# Mutating a nanobody against a Brevibacterium YlxR domain-containing protein

The target is a YlxR domain-containing protein from Brevibacterium.

Target sequence: MVSSNSAPERMCIGCRARAPQNDLLRLVLQTEPLRIAVDEDRALPGRGAWIHPQADCLEKAVKKSAFAAAFKQRIPRSAYEDHGKWLQKMDNK

Starting nanobody, numbered sequentially rather than by an antibody scheme: QVQLQESGGGVVGPGGSLRLACAFSGRYFSKMNMAWFRQTPGEERDFVAAISWDGSKTSYGDFVEGRFTITRDNAKNTVNLQMNFLKPEDTADYYCAAFLSSPEGKLIVYWGQGTQVTVSS

Structure prediction before any mutation:
Amino acid sequence: MVSSNSAPERMCIGCRARAPQNDLLRLVLQTEPLRIAVDEDRALPGRGAWIHPQADCLEKAVKKSAFAAAFKQRIPRSAYEDHGKWLQKMDNK
Amino acid sequence: QVQLQESGGGVVGPGGSLRLACAFSGRYFSKMNMAWFRQTPGEERDFVAAISWDGSKTSYGDFVEGRFTITRDNAKNTVNLQMNFLKPEDTADYYCAAFLSSPEGKLIVYWGQGTQVTVSS
């Protein structure tokens, strides 16, 4: 009987906790244009960064420049953003 | 595998109401912000409404003009869109989405399959 459930562990780039990779999103850096993309199927080529699918983990990663460290290059603001008209702050004053 | 499934679409007359629901299958619903978008053939998806993971903040597209209300129920892993005073211009496919926020931007993580709303006389 196989008793191991150990998927590879990865570190969340936001909170820095280690977790099985099945608990995390894989993010890749695409070029032309430079964009951070969610790799749901784990099929996209390139260096991956891993993050909890939680609102605060993305915030922490951005504040700490964790994507620049993970992808080993400067990451412009435009690479983080979906710049559609809806990027305005949440309306709950 | 995470899935978003919309329901509640249909055909309604002008001035009518519909209530859309979005069911999330996964463990992180209460940690993700949720949104509704809509799309007509040949057009880009338009933002309709968003609600923060804890429900404390909401945002609406300008065309909503107070007619729609987004809510969430973290115990049931659902998001709803109450749509009142529907107009023919509201005819579209409506999509649920889950996203993460930061001061720098937003990252859509999951998209739903869509539910059709048709407003016709």
């Amino acid at each position: 009987m196989v008793s191991s459930n150990s998927a590879p562990e990865r570190m969340c780039i936001g909170c820095r906790a280690r977790a099985p990779q099945n608990d995390l999103l894989r993010l890749v850096l695409q070029t032309e244009p430079l964009r951070i993309a969610v790799d749901e199927d784990r099929a996209l080529p390139g260096r991956g960064a891993w993050i909890h699918p939680q609102a605060d983990c993305l915030e922490k990663a951005v504040k700490k420049s964790a994507f620049a460290a993970a992808f080993k290059q400067r990451i412009p603001r435009s690479a983080y953003e979906d710049h559609g008209k809806w990027l305005q702050k949440m309306d709950n004053k | 595998q995470v899935q978003l499934q919309e329901s509640g679409g249909g055909v309604v007359g002008p001035g009518g109401s519909l209530r859309l629901a979005c069911a999330f299958s996964g463990r992180y619903f209460s940690k993700m912000n949720m949104a509704w978008f809509r799309q007509t053939p040949g057009e880009e998806r338009d933002f309709v409404a968003a609600i923060s993971w804890d429900g404390s903040k909401t945002s609406y597209g300008d065309f909503v003009e107070g007619r729609f209300t987004i809510t969430r129920d973290n115990a049931k892993n659902t998001v709803n869109l109450q749509m009142n005073f529907l107009k023919p211009e509201d005819t579209a496919d409506y999509y649920c989405a889950a996203f993460l926020s930061s001061p720098e931007g937003k990252l859509i993580v999951y998209w739903g399959q869509g539910t059709q709303v048709t407003v016709s006389s």

All the structures and outcomes here are computed predictions, and none has been measured.

## Trial 1: Ser102→Val

Ser102, in the binder's CDR3, lies against Leu58, Glu59 and Val62 on a target helix. With valine the design ranks about the same, so the starting nanobody remains the template, the best design so far. Of those partners Val102 keeps only Leu58, and its greater hydrophobicity may offset the narrower contact.

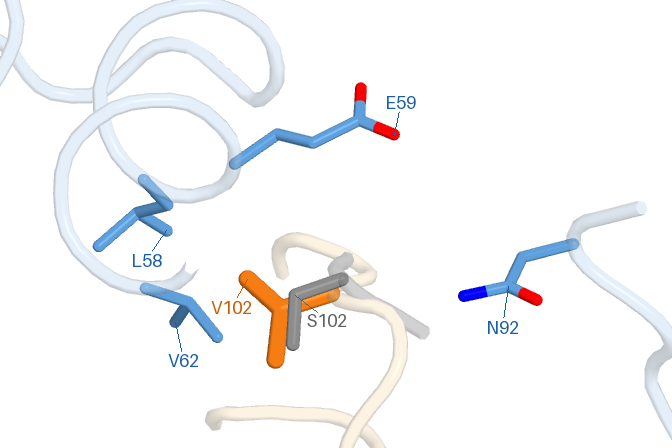
Ser102→Val beside target Leu58, Glu59, Val62 and Asn92, with the old side chain gray, the new one orange and target residues blue. Throughout, dashed lines are the polar contacts of just the one model drawn; the text counts only contacts that most of the models share.

## Trial 2: Lys31→Val and Thr58→Trp

Lys31 in CDR1 rests on target Gln54, while Thr58 in CDR2 has no stable partner. Predicted binding is essentially unchanged, and the template stays. Neither new side chain engages the target. Binder Tyr28 also leaves Gln54, which suggests that this contact is dispensable.

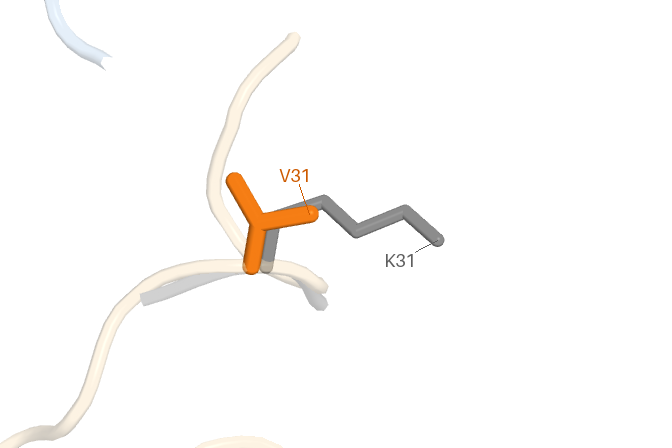
Lys31→Val, with the old binder superposed on the new pose and no target residue near enough to draw.

## Trial 3: Lys57→Gln

Lys57 in CDR2 only grazes the target loop at Met90, Asp91 and Asn92. The mutant ranks level with the template and is not kept. Gln57 reaches target Lys93, but binder Lys106 loses its backbone hydrogen bond to target Asp82, so gains and losses may cancel.

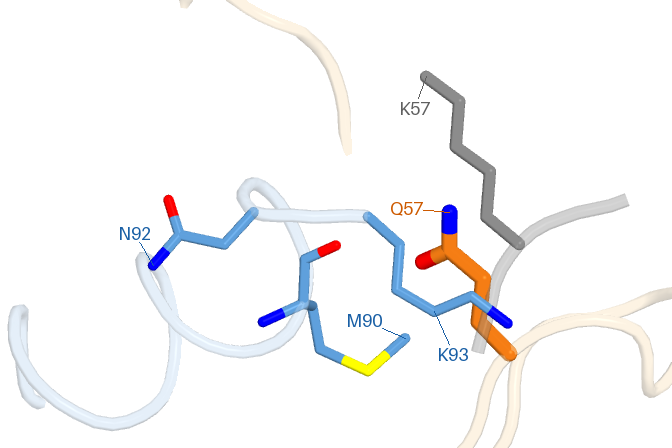
Lys57→Gln with target Met90, Asn92 and Lys93.

## Trial 4: Leu107→Lys

Leu107 in CDR3 sits against Val38 on a target strand. The lysine variant is predicted to bind much more weakly and is dropped. It cannot be placed reliably on the target, so its contacts are unknown. The likely cost is burying a charge on a nonpolar surface.

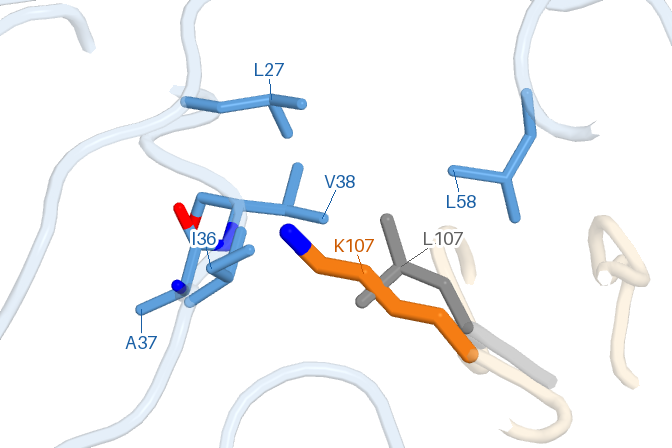
Leu107→Lys superposed on the template's pose, with target Leu27, Ile36, Ala37, Val38 and Leu58.

## Trial 5: Ala50→Leu and Ser101→Ile

Ala50 in CDR2 touches target Met90, and Ser101 in CDR3 skims target Ala55, Leu58 and Glu59. This pair ranks far worse, leaving the template in place. No trustworthy pose emerges. Either larger side chain could crowd the interface, but their effects cannot be separated.

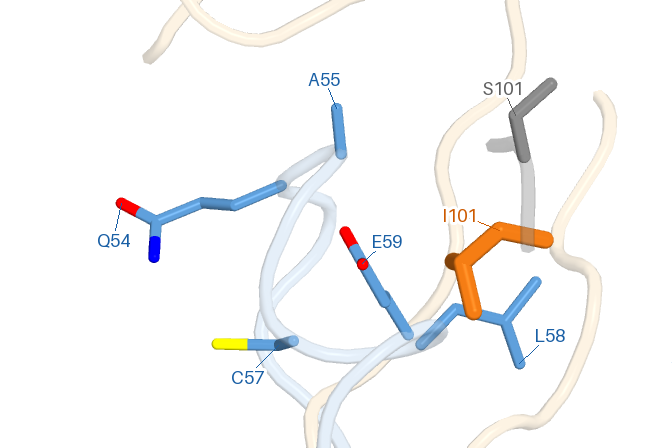
Ser101→Ile superposed on the template's pose, with target Gln54, Ala55, Cys57, Leu58 and Glu59.

## Trial 6: Val109→Lys

Val109 in CDR3 makes a hydrophobic contact with target Leu25. Predicted binding is far weaker with lysine, so valine stays. The variant's placement is uncertain, but a long, charged side chain probably suits this leucine poorly.

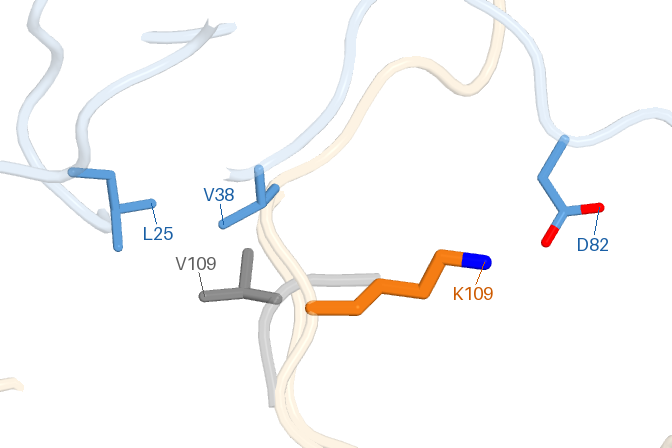
Val109→Lys superposed on the template's pose, with target Leu25, Val38 and Asp82.

## Trial 7: Leu107→Asn

The CDR3 leucine that meets target Val38 now becomes a neutral amide. The design ranks worse and is set aside. Again there is no dependable pose. Since both lysine and asparagine lose ground, the position seems to need a hydrophobic side chain, and merely avoiding charge is not enough.

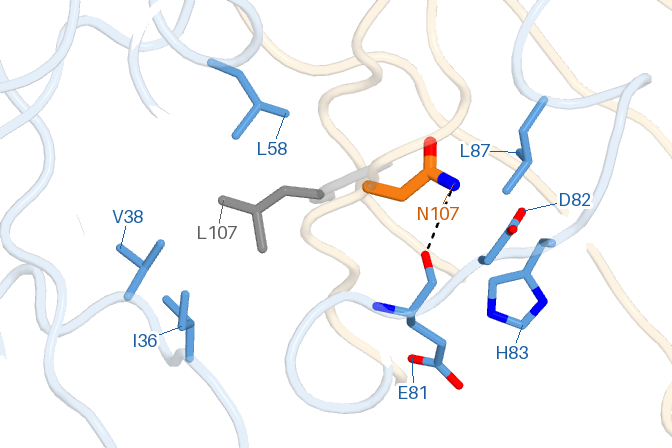
Leu107→Asn among target residues including Ile36, Val38, Leu58 and Leu87.

## Trial 8: Tyr28→Phe

Tyr28 in CDR1 leans on target Pro53 and Gln54. Without its hydroxyl, the design is predicted to bind much more tightly and becomes the template.

The pose shifts, and Phe28 settles against target Asp23, Leu25 and Pro53. Neighbouring binder Arg27 trades its salt bridge with Asp23 for hydrogen bonds to the target backbone at Asn22 and Leu24. With no hydroxyl to keep solvated, the ring can probably tuck further into this partly nonpolar patch.

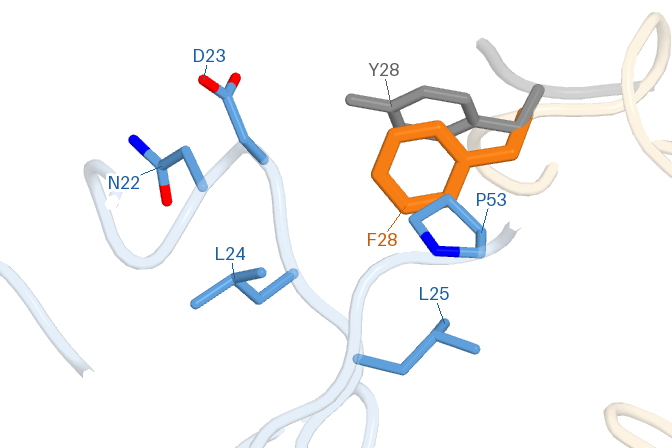
Tyr28→Phe, with the old binder superposed on the new pose, beside target Asn22, Asp23, Leu24, Leu25 and Pro53.

## Trial 9: Asn33→Leu and Gly105→Ala

Asn33 in CDR1 makes no lasting contact, and Gly105 in CDR3 just brushes target Leu58, Arg77 and Glu81. The double mutant ranks better, and both mutations join the template.

The binder moves again. Leu33 meets target Trp86 and Met90, Ala105 fits against target Leu58 and Tyr80, and binder Ser102 gains a hydrogen bond to target Glu59. Both mutations plausibly help by covering hydrophobic surface, though neither is tested alone.

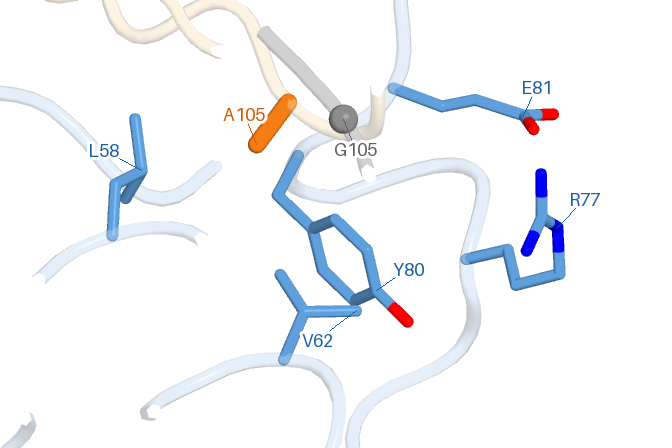
Gly105→Ala with target Leu58, Val62, Arg77, Tyr80 and Glu81.

## Trial 10: Phe28→His and Val109→Leu

Phe28 in CDR1 contacts target Asp23, Leu25 and Pro53, while Val109 in CDR3 now rests on target Val38. The variant is predicted to bind more weakly and is not kept.

In a shifted pose, His28 hydrogen-bonds to the backbone of target Asn22 but leaves Leu25, which Leu109 picks up. Binder Arg27 loses its bond to target Leu24. Histidine, like tyrosine, may be too polar here, although the larger Leu109 could also be responsible.

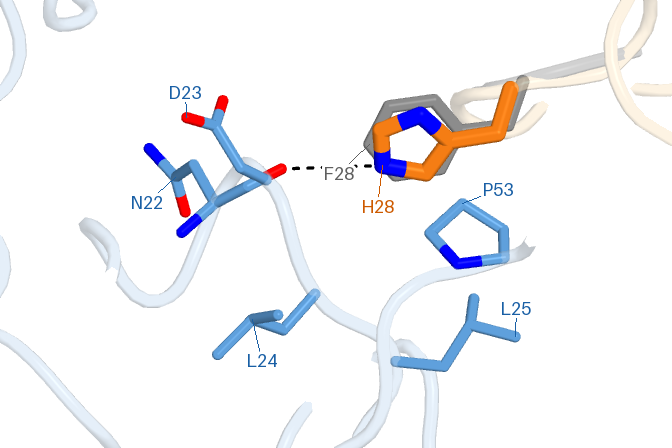
Phe28→His with target Asn22, Asp23, Leu24, Leu25 and Pro53.

## Trial 11: Ser56→Leu and Ser102→Asn

Ser56 in CDR2 has no regular partner. Ser102 in CDR3 lies against target Ala55, Leu58 and Glu59, hydrogen-bonding to the last. The pair ranks far worse, and the template stands.

Leu56 stays unengaged. Asn102 keeps the same neighbours without the hydrogen bond, and binder Pro103 and Glu104 lose contacts with Glu59 too. The amide may unsettle the loop's fit on the helix, though an effect of Leu56 cannot be excluded.

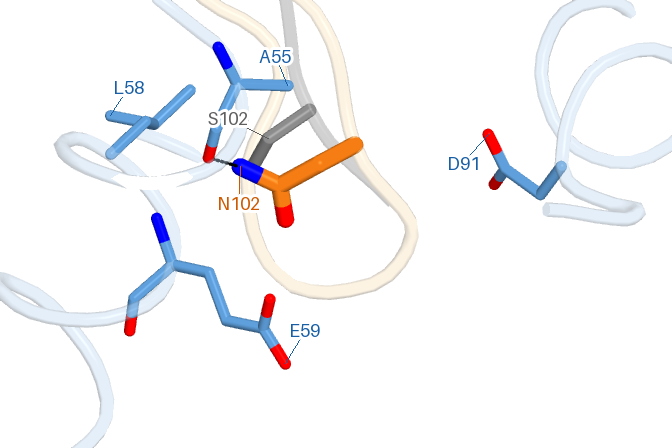
Ser102→Asn with target Ala55, Leu58, Glu59 and Asp91.

## Trial 12: Trp53→Gly and Tyr110→Ile

Trp53 in CDR2 has no consistent contact, whereas Tyr110 in CDR3 touches target Glu40 and hydrogen-bonds to Asp41. Replacing both aromatics gives tighter predicted binding, and this design becomes the template.

Neither new residue holds the target. Instead, framework Val2 lies against Glu40 and Asp41 and makes a backbone hydrogen bond to Asp41. Removing the tyrosine may make room for the binder's N-terminus, but the contacts do not reveal what Gly53 contributes.

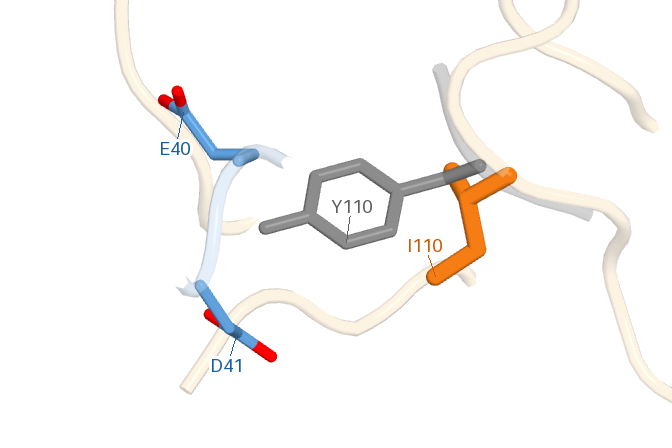
Tyr110→Ile with target Glu40 and Asp41.

## Trial 13: Leu33→Trp and Ser102→Tyr

Leu33 in CDR1 now covers target Leu87 and Met90, and Ser102 still sits on the target helix, bonded to Glu59. The mutant ranks far worse and is discarded.

The binder is repositioned, with Tyr102 hydrogen-bonding to target Asp91 and the Met90 backbone instead. Trp33 finds no stable partner, and binder Val2 lets go of target Glu40 and Asp41. One or both rings are probably too bulky for the template's arrangement.

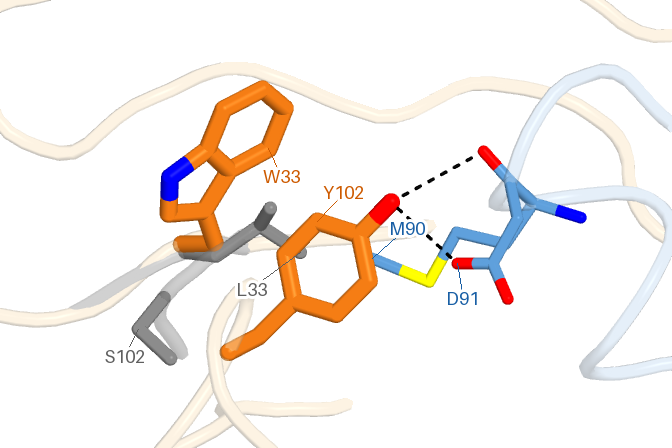
Ser102→Tyr and Leu33→Trp, with the old binder superposed on the new pose, beside target Met90 and Asp91.

## Trial 14: Gly26→Asn and Arg27→Leu

In CDR1, Gly26 scarcely reaches target Glu40. Arg27 forms a salt bridge with that glutamate and hydrogen-bonds to the target backbone at Asn22 and Leu24. Predicted binding becomes much weaker, so both original residues stay.

Neither replacement engages the target, and binder Val2 loses target Asp41. Leucine cannot supply arginine's charge or side-chain hydrogen bonds, which is a likely cause, although losing glycine's flexibility may also matter.

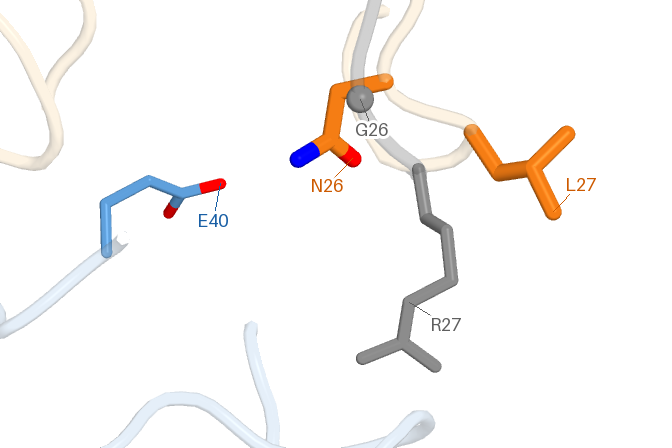
Arg27→Leu and Gly26→Asn, with the old binder superposed on the new pose, beside target Glu40.

## Trial 15: Ser101→Phe and Ile108→Leu

In CDR3, Ser101 lightly touches target Ala55, Leu58 and Leu87. Ile108 rests on target Ala37 and pairs backbone to backbone with Val38. The combination ranks worse and is not carried forward.

Phe101 reaches target Leu87 and Met90, but Leu108 loses the backbone pairing, and binder residues 102 to 104 give up contacts with target Glu59. Beta-branched isoleucine may hold an extended backbone better than leucine, or the new ring may displace the loop.

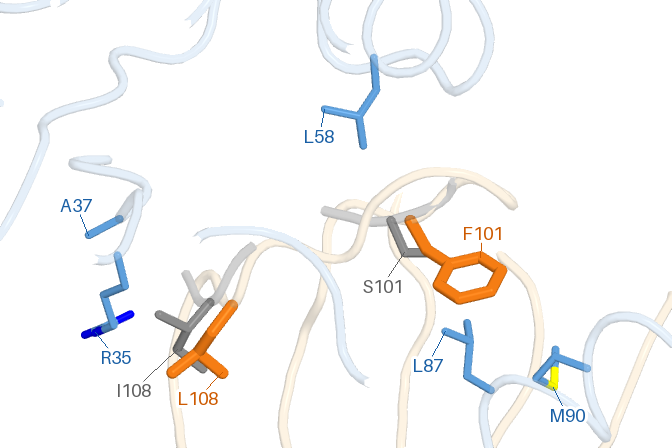
Ser101→Phe and Ile108→Leu with target Arg35, Ala37, Leu58, Leu87 and Met90.

## Trial 16: Ile51→Thr and Ser52→Leu

Both CDR2 residues make only glancing contact with target Met90. The ranking hardly moves, and the template is retained. Leu52 now sits against Met90, while binder Lys106 loses a salt bridge to target Asp82, perhaps an even exchange.

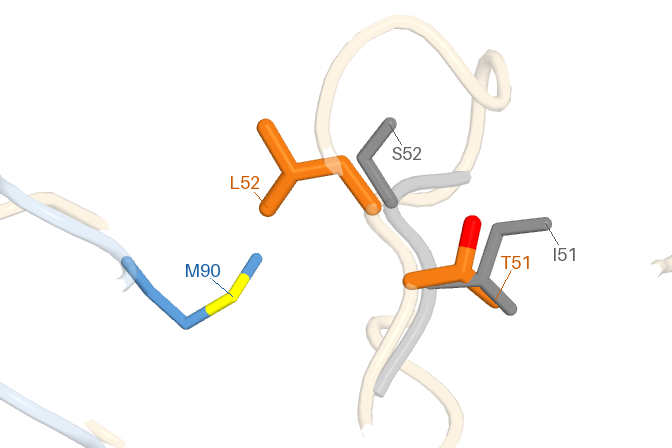
Ser52→Leu and Ile51→Thr with target Met90.

## Trial 17: Ser59→Gly

Ser59 in CDR2 hydrogen-bonds to the backbone of target Trp86 and touches Met90. The glycine variant is predicted to bind far more weakly, so serine stays.

Gly59 only skims target Lys89 and Met90, and distant contacts slip, including that of binder Ser102 with target Leu58. The hydroxyl probably anchors this edge of the interface, and glycine may also loosen the binder's own backbone.

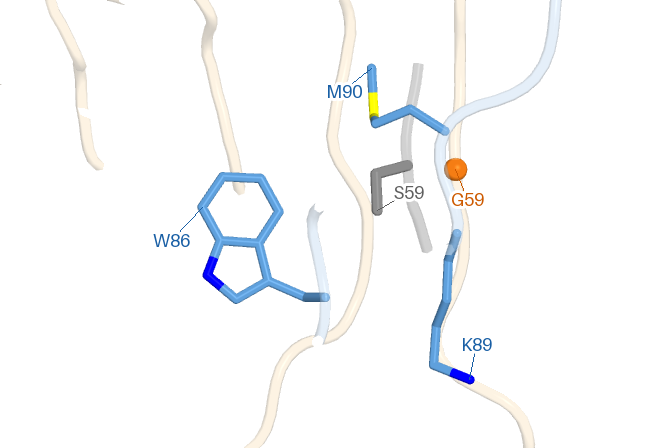
Ser59→Gly with target Trp86, Lys89 and Met90.

## The final design

The best design is the template from trial 12, carrying Tyr28→Phe, Asn33→Leu, Trp53→Gly, Gly105→Ala and Tyr110→Ile. It ranks far better than the starting nanobody, and its interface is predicted with confidence.

Final sequence: QVQLQESGGGVVGPGGSLRLACAFSGRFFSKMLMAWFRQTPGEERDFVAAISGDGSKTSYGDFVEGRFTITRDNAKNTVNLQMNFLKPEDTADYYCAAFLSSPEAKLIVIWGQGTQVTVSS

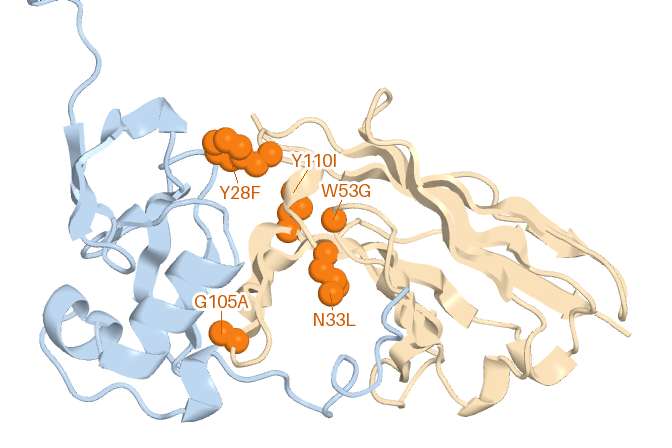
The final complex, with the target pale blue, the binder pale orange and the side chains that differ from the start as orange spheres.

## What this target wants from a binder

The predictions favor a CDR3 that covers the target's nonpolar surface. Binder Leu100, Ala105 and Leu107 gather around target Leu58, with Leu107 also reaching target Leu27, Ile36 and Tyr80. Binder Ile108 and Val109 follow the target strand at Ala37 and Val38, and backbone hydrogen bonds from binder Lys106 and Ile108 secure the loop. Small Ser102 fits against the target helix and bonds to Glu59.

In CDR1, they favor a nonpolar ring at position 28, the only improvement traced to a single mutation. Arginine at 27 suits target Glu40 and the nearby backbone, and leucine at 33 suits target Leu87 and Met90. Framework Phe37 and Phe47 meet target Trp86, whose backbone takes a hydrogen bond from binder Ser59. Framework Val2 can cover target Glu40 and Asp41 in place of binder Tyr110.

The predictions disfavor lysine or asparagine at binder position 107, lysine at 109 and glycine at 59. With less certainty, because the mutations come in pairs, they also argue against replacing Arg27 or Ile108, putting histidine at 28 or tryptophan at 33, and adding bulk at 101. At 102, valine is tolerated in the starting design, but the later designs with asparagine or tyrosine rank far worse.